# Mutating a nanobody against a Streptomyces subtilisin inhibitor domain

The target is the subtilisin inhibitor domain-containing protein of Streptomyces laurentii.

Target sequence: MTLFSSPRTALSRLLLPAAALLLTVPAAPAHASGNWVQATVTDATGGSTTARLTCSPPQGHPHAAEACKQLAAVQGQISAIPADTSVSCGAVYDPVTASASGVWDGHRITYKKTFSNACLMRASTRAVFALDA

Starting nanobody, numbered sequentially along its chain: DVQLVESGGGVVQPGGSLRLSCVASGYISNIVTMGWYRQAPGKEREKVAHIAVNGNTRYADSAKGRFTISRDESKNTVYLQMNSLRPEDTAAYYCRAIDFSTFKYYWGQGTLVTVSS

Backbone model:
């Protein structure tokens, strides 16, 4: 009775299913086939802040839900985001570069633009580059 | 609210052409994206093409090279020029608009396109 019910036998059986679990490793990101964007803001000193935004569900970004709604409205085309013309930005020159890469509805997206200051970046890109660094 | 009115659907032979129109009216100052979707009998609605306010366009693979989306900014009208039509293009075609301030999606009632010999 002792050898046939040993915990070692049960552990061996669990280890064998580990191989079957490897066959399911694929839970690896239903290929992250959802909508996502990696956004980076680089300041004049070369310092940068990066967030990886996902949208199903919205996570990984300080303003994930809002950024996802704004991207959905332009179908992932960041350059199509309408600027907020109600914002008055000063003429201070302190350049920032907004850059992004990702996938939206199965299409690769890229974006890069340098703004004269962060206010102009926020007015032009809304929440997408609001990375709160 | 926003209203979308489609027109230009009809019956056409394979290889023919149709031009669909979608006129947007109402509170349209915040509409940022307009596009065309279609639904064939027994199928899910699928994107055909869209155009953003900055003029950027995108097409489904099935539409590339045959269909052209365009916009007349002065009349708040979006067109879908459909060339080299095939029986597989038979569907109800719907216009969709997206408001950037409310994130509401608006749909037209649809226009029927039938491609048959």
């Amino acid at each position: 009775m002792t050898l046939f019910s040993s915990p070692r036998t049960a552990l061996s059986r669990l280890l064998l299913p580990a191989a079957a679990l490897l066959l399911t490793v694929p839970a690896a990101p239903a290929h992250a086939s959802g909508n996502w964007v990696q956004a980076t803001v680089t300041d004049a000193t070369g310092g940068s802040t990066t967030a990886r935004l996902t949208c199903s569900p919205p996570q990984g970004h300080p303003h994930a839900a809002e950024a996802c709604k704004q991207l959905a409205a332009v179908q992932g085309q960041i350059s199509a985001i309408p600027a907020d013309t109600s914002v008055s930005c000063g003429a201070v020159y302190d350049p920032v570069t907004a850059s992004a890469s990702g996938v939206w509805d199965g299409h690769r997206i890229t974006y890069k633009k340098t703004f004269s200051n962060a206010c102009l970046m926020r007015a032009s890109t809304r929440a997408v580059f609001a990375l709160d660094a | 609210d926003v209203q979308l009115v489609e027109s230009g659907g009809g019956v056409v032979q394979p290889g023919g052409s149709l031009r669909l129109s979608c006129v947007a009216s109402g509170y349209i100052s915040n509409i940022v994206t307009m596009g065309w979707y279609r639904q064939a009998p027994g199928k899910e609605r699928e994107k055909v093409a869209h155009i953003a306010v900055n003029g950027n366009t995108r097409y489904a693979d099935s539409a590339k090279g045959r269909f052209t989306i365009s916009r007349d900014e002065s009349k708040n009208t979006v067109y879908l020029q459909m060339n080299s039509l095939r029986p597989e293009d038979t569907a109800a075609y719907y216009c969709r608009a997206i408001d950037f301030s409310t994130f509401k999606y608006y749909w037209g009632q649809g226009t029927l396109v039938t491609v048959s010999s």

The structures and binding effects that follow, however plausible, are computed and have not been measured.

## Step 1: R58I

Does R58I weaken the interaction between the binder and the target?

Result: No, the interaction is predicted to tighten.

In the binder's CDR2, R58 lies against H107 on a target strand. Isoleucine keeps that contact and also reaches the target's loop residue Q77. Arginine makes no salt bridge here, so a compact, branched hydrocarbon probably covers this surface better than a long, flexible, charged chain. R58I enters the baseline, the best design so far.

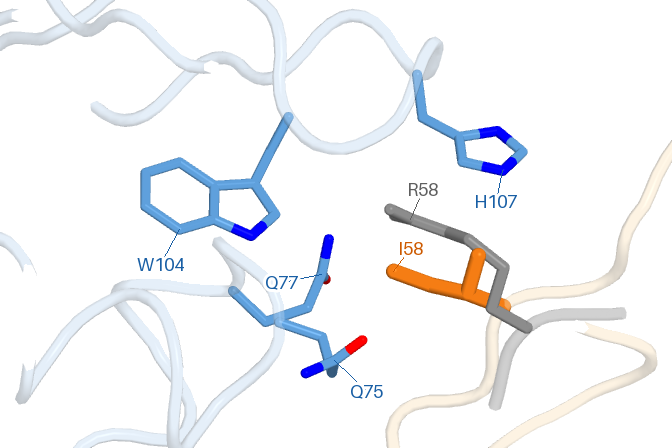
R58I beside target Q75, Q77, W104 and H107, with the old side chain gray, the new one orange and target residues blue. Throughout, dashed lines are the polar contacts of just the one model drawn; the description keeps to bonds found in a majority of the models.

## Step 2: T33M and K104T

What is your call on T33M with K104T: keep, cut, or indifferent?

Result: Keep; predicted binding improves.

In CDR1, T33 hydrogen-bonds to the backbone of target A73. Methionine gives up that bond and settles against target V74 and Q75, where a helix gives way to a loop. Position 104, in CDR3, has no lasting target contact as either lysine or threonine. Elsewhere, binder I58 loses touch with target H107.

Methionine's nonpolar reach is a plausible source of the gain, but the two mutations are not tested apart. Both join the baseline.

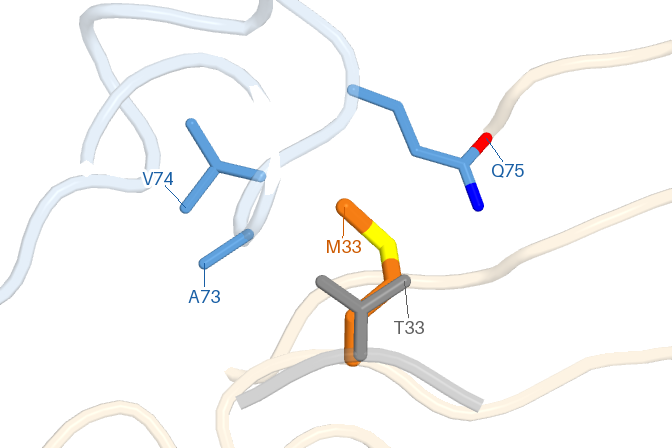
T33M with target A73, V74 and Q75.

## Step 3: I98L and F103L

Would the variant with I98L and F103L hurt the binder's grip on the target?

Result: Yes, it is predicted to weaken binding greatly.

Both CDR3 residues rest on a target helix, I98 against A73 and F103 across K69, Q70 and A73. The variant has no reliable placement, so its new contacts are unknown. Leucine keeps both positions greasy, but moves the branch point at 98 and removes the flat ring at 103. Shape may therefore matter here, though either mutation could be responsible. The baseline stands.

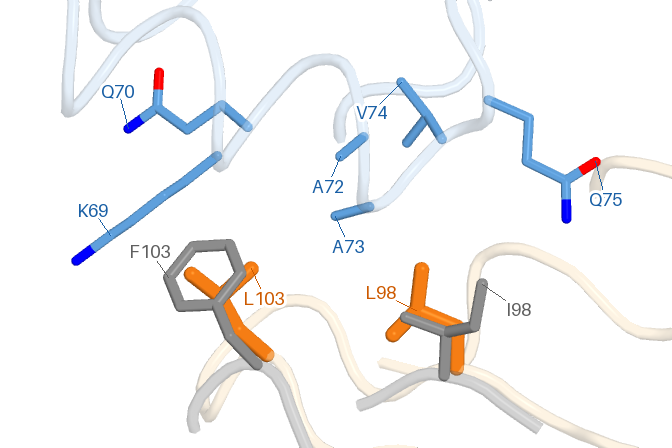
F103L and I98L near target K69, Q70, A73 and V74.

## Step 4: T102G and F103W

Do T102G and F103W together weaken or strengthen the binder's grip?

Result: They weaken it sharply in the prediction.

Binder T102 has no steady hold on the target, while its neighbour F103 covers target K69, Q70 and A73. After the change, the binding position is uncertain. Glycine could loosen CDR3, and tryptophan could be too bulky for the site; this step cannot separate the two. Neither is kept.

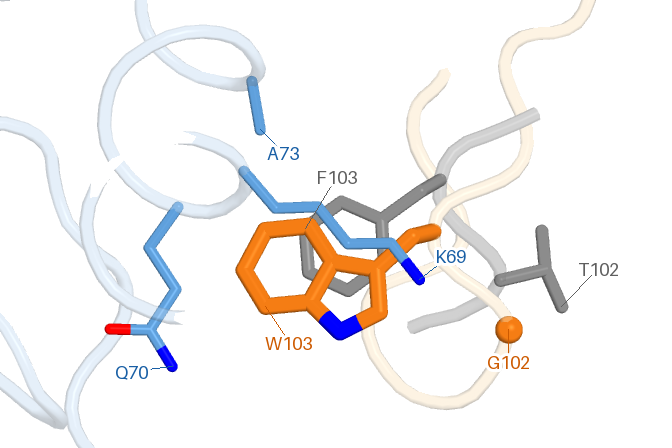
F103W and T102G near target K69, Q70 and A73.

## Step 5: V32W and F103E

What is the effect of V32W with F103E on binding?

Result: Negative, and the predicted loss is large.

V32, in CDR1, nestles against target A73, V74 and P82, a nonpolar patch that a tryptophan might crowd. Glutamate at binder position 103 could in principle pair with target K69, but it also replaces the ring covering A73 with a charge. No dependable complex emerges to show which matters, and both mutations are dropped.

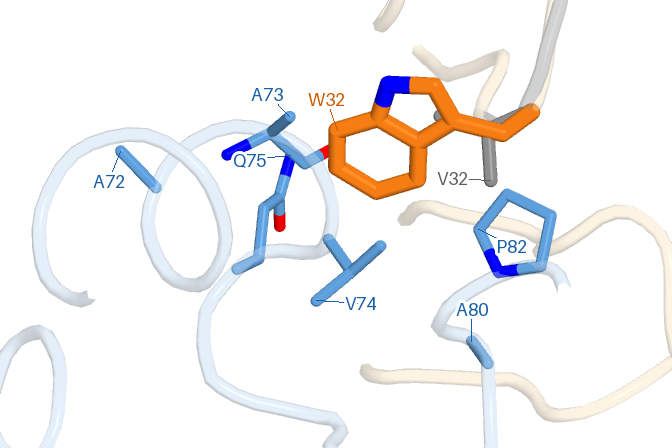
V32W near target A73, V74 and P82, with the variant laid onto the baseline's pose.

## Step 6: F103W

True or false: with F103W alone, the binder no longer binds as well as the baseline.

Result: True, it is predicted to bind far less well.

With no convincing placement, there is no sign of tryptophan taking over phenylalanine's contacts with target K69, Q70 and A73. This mutation suffices for a loss like that in step 4, without T102G. An aromatic ring is apparently not enough, and its size and outline probably have to match the helix surface. The binder keeps F103.

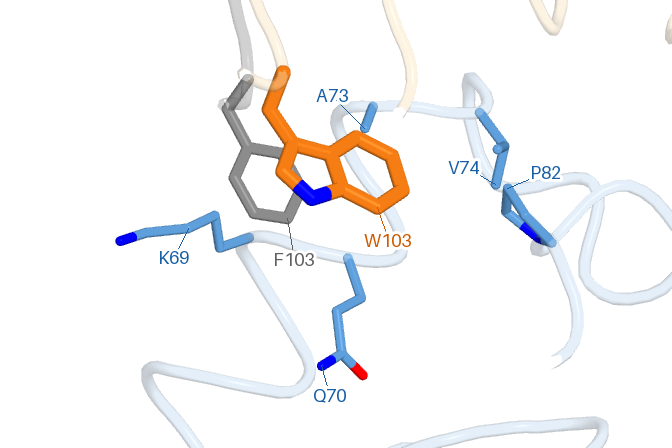
F103W with target K69, Q70 and A73.

## Step 7: F100T

Does F100T weaken the interaction with the target?

Result: Yes, the predicted interaction is much weaker.

In CDR3, F100 spans target Q70, A73 and V74 on the helix, and P82 and R126 in the loops. The threonine variant cannot be positioned with confidence. A short, partly polar side chain probably leaves much of this broad site uncovered, and F100 stays.

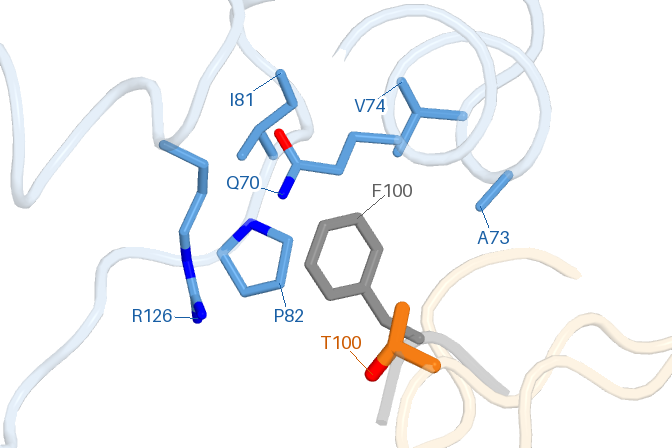
F100T among target Q70, A73, V74, P82 and R126, overlaid on the baseline's pose.

## Step 8: M33R

Keep, cut, or indifferent: where does M33R belong?

Result: Cut; computed binding worsens severely.

Binder M33 lies along target V74 and Q75, whereas the arginine variant finds no clear way to sit on the target. Arginine is also long and flexible, but its charged tip needs water or a polar partner, and may be costly to bury beside a valine. The baseline retains methionine.

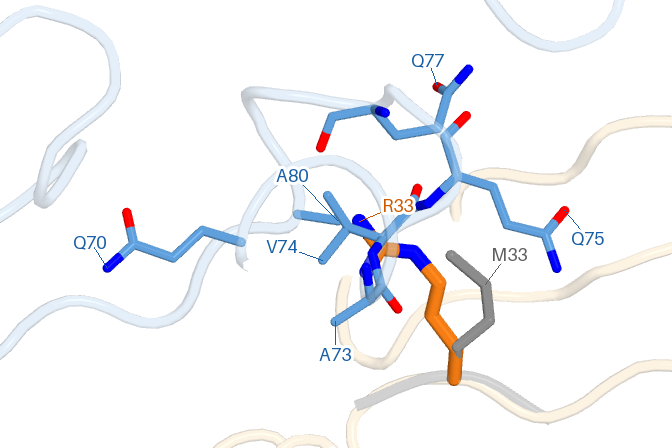
M33R near target V74 and Q75, overlaid on the baseline's pose.

## Step 9: I58R and Y105P

Would I58R combined with Y105P hurt the binder's grip?

Result: Yes, binding is expected to suffer badly.

In the baseline, binder I58 leans on target Q75 and Q77, and Y105 in CDR3 just grazes target A72 and A73. The variant's contacts cannot be established. I58R undoes the gain of step 1, while proline removes a ring and restricts the backbone. The starting design does dock with R58, which casts suspicion on proline without isolating it. Both are discarded.

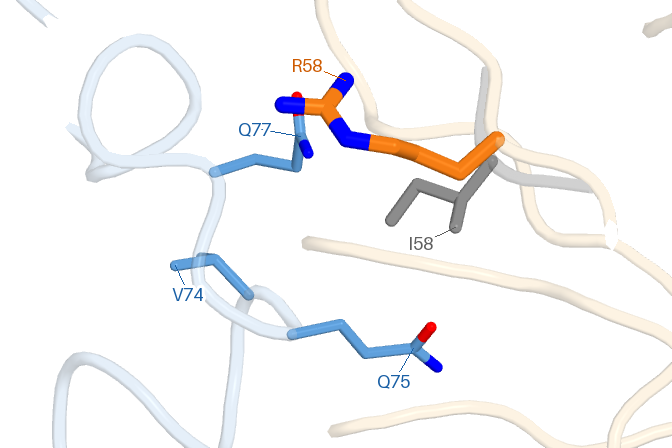
I58R near target V74, Q75 and Q77, overlaid on the baseline's pose.

## Step 10: H50Y and F103H

Do H50Y and F103H strengthen or weaken the hold on the target?

Result: They are predicted to weaken it by a wide margin.

At position 50 in CDR2, tyrosine lies against target Q75 just as histidine does. At 103, histidine still meets target K69 and Q70 but loses A73. The binder shifts, and its V32 parts from target V74.

A smaller, more polar ring at 103 may cover the alanine poorly, although H50Y could also contribute to the shift. The baseline is unchanged.

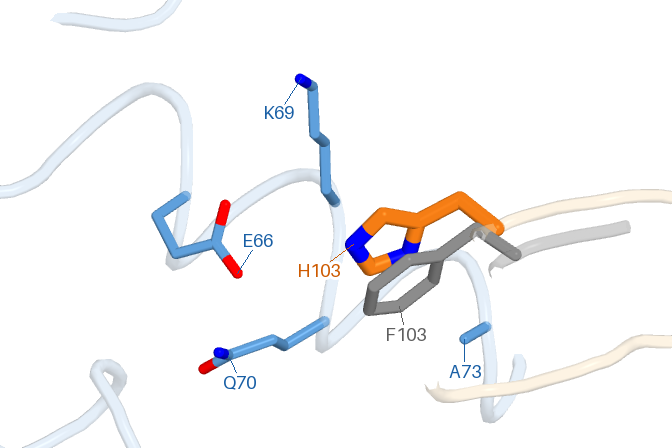
F103H with target E66, K69, Q70 and A73.

## Step 11: A52R and F103T

What verdict describes the effect of A52R with F103T?

Result: Negative, with a steep drop in predicted binding.

A52, in CDR2, only brushes target A80, and arginine may not have room there. Threonine at binder position 103 is probably too small to span target K69, Q70 and A73 as phenylalanine does. The modelled complex is too uncertain to confirm either idea, and neither mutation is carried forward.

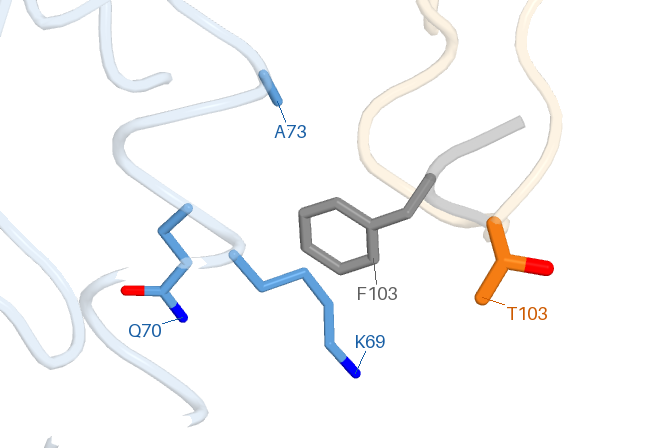
F103T near target K69, Q70 and A73, overlaid on the baseline's pose.

## Step 12: F100E and Y105V

True or false: F100E with Y105V leaves the binder gripping less well than the baseline.

Result: True, the predicted grip is much poorer.

Glutamate at binder position 100 might pair with target R126, but it brings a charge to the nonpolar A73, V74 and P82 that phenylalanine covers. Valine at 105 shortens a side chain that only skims target A72 and A73. No trustworthy arrangement is found, the blame cannot be divided, and the baseline holds.

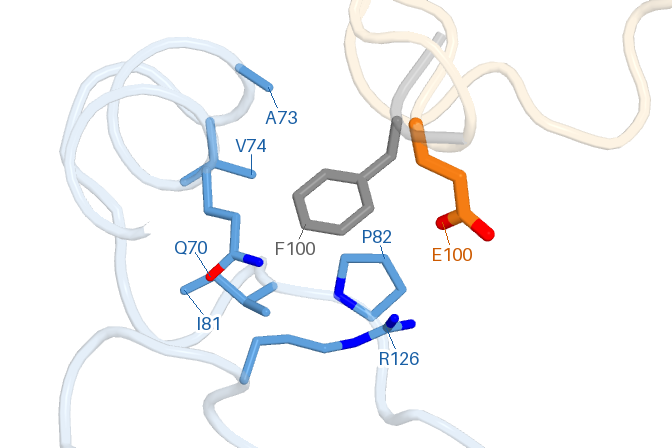
F100E among target A73, V74, P82 and R126, overlaid on the baseline's pose.

## Step 13: F100V

Does F100V loosen the interaction between binder and target?

Result: Yes, the prediction is a major loosening.

As with threonine, the binder has no well-defined position on the target. Valine resembles threonine in size but is wholly nonpolar, so polarity alone is unlikely to explain step 7. The site bounded by target Q70, A73, V74, P82 and R126 seems to need the ring's breadth. F100 remains.

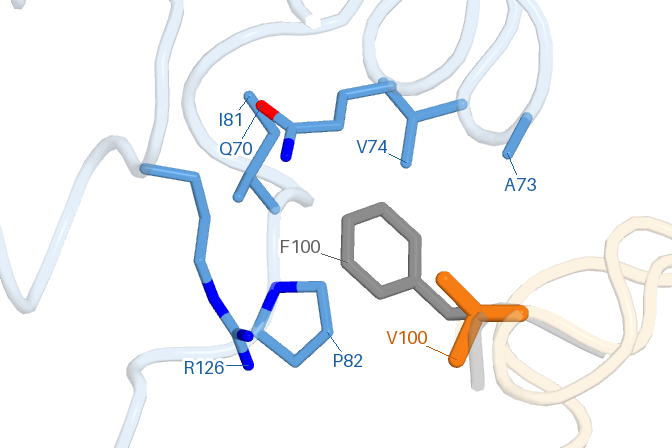
F100V among target Q70, A73, V74, P82 and R126, overlaid on the baseline's pose.

## Step 14: Y105M

How would you call Y105M: keep, cut, or indifferent?

Result: Cut; predicted binding worsens, though less drastically than in the previous step.

Binder Y105 makes only a glancing contact with target A72 and A73, and methionine makes no consistent contact at all. So faint a contact hardly explains the loss; the tyrosine may also help support CDR3. It stays in the baseline.

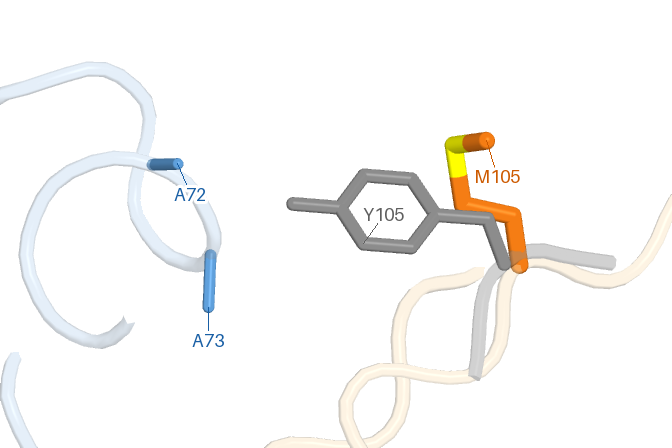
Y105M beside target A72 and A73.

## Step 15: M33Y and N56S

Would M33Y with N56S hurt the binder's hold?

Result: Yes, the predicted hold weakens greatly.

Tyrosine at 33 keeps methionine's contacts with target V74 and Q75, but binder V32 loses V74. In CDR2, N56 hydrogen-bonds to target S79, whereas the shorter serine merely brushes Q77 and S79. The stiff ring may displace its neighbour, the missing bond may be costly, or both. Neither mutation is adopted.

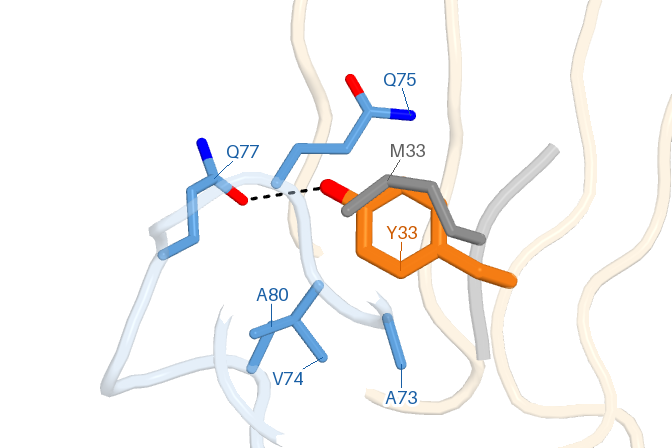
M33Y with target A73, V74 and Q75.

## Step 16: H50W and I98V

Do H50W and I98V weaken or strengthen the grip on the target?

Result: They are predicted to strengthen it.

Like histidine, tryptophan at binder position 50 rests against target Q75, and it adds a hydrogen bond to that residue. Valine at 98 keeps the contact with target A73 and, unlike the leucine of step 3, branches where isoleucine does. Binder Y105 also gains a hydrogen bond to the backbone of target A73.

Tryptophan's broad face and ring NH plausibly suit the glutamine, and the smaller valine may let CDR3 settle closer, but neither is tested alone. Both enter the baseline.

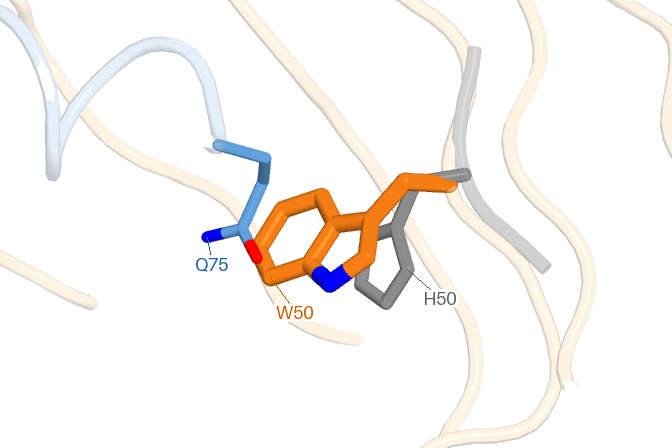
H50W with target Q75.

## The resulting design

The best design overall carries T33M, H50W, R58I, I98V and K104T. It is predicted to bind far better than the starting nanobody, and its interface is modelled with confidence.

Final sequence: DVQLVESGGGVVQPGGSLRLSCVASGYISNIVMMGWYRQAPGKEREKVAWIAVNGNTIYADSAKGRFTISRDESKNTVYLQMNSLRPEDTAAYYCRAVDFSTFTYYWGQGTLVTVSS

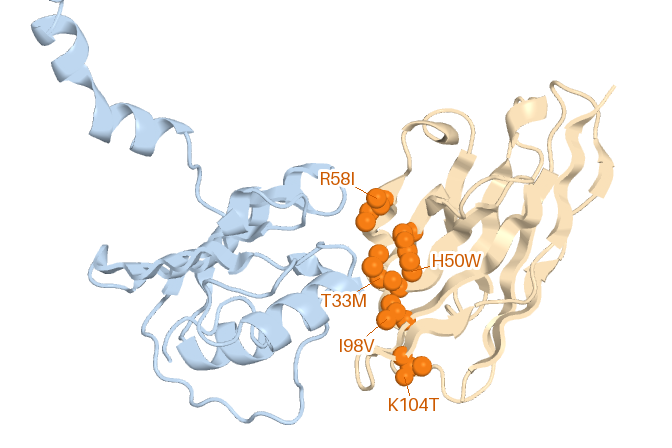
The whole final complex, with the target pale blue, the binder pale orange and side chains that differ from the start as orange spheres.

## What this target wants from a binder

The predictions favor phenylalanine at binder positions 100 and 103. F100 covers the site formed by target Q70, A73, V74, I81, P82 and R126, while F103 lies across target K69, Q70 and A73. Around them, the favored design uses modest nonpolar side chains: V32 against target V74 and P82, M33 against V74 and Q75, and V98 against A73. Binder Y105 adds a hydrogen bond to that alanine's backbone.

On the more polar side, the predictions favor surrounding target Q75 with binder W50, I58 and the framework residue K47, which hydrogen-bonds to it and forms a salt bridge with target D105. Binder N54 and N56 supply hydrogen bonds to target S79, and N56 also bonds to Q77.

On the evidence of single mutations, the predictions disfavor small side chains at binder position 100, tryptophan at 103, arginine at 33 and methionine at 105, and they prefer isoleucine to arginine at 58. Every other replacement of either phenylalanine also fares poorly, though always alongside a second mutation, so the safest course is to keep both rings and refine the contacts around them.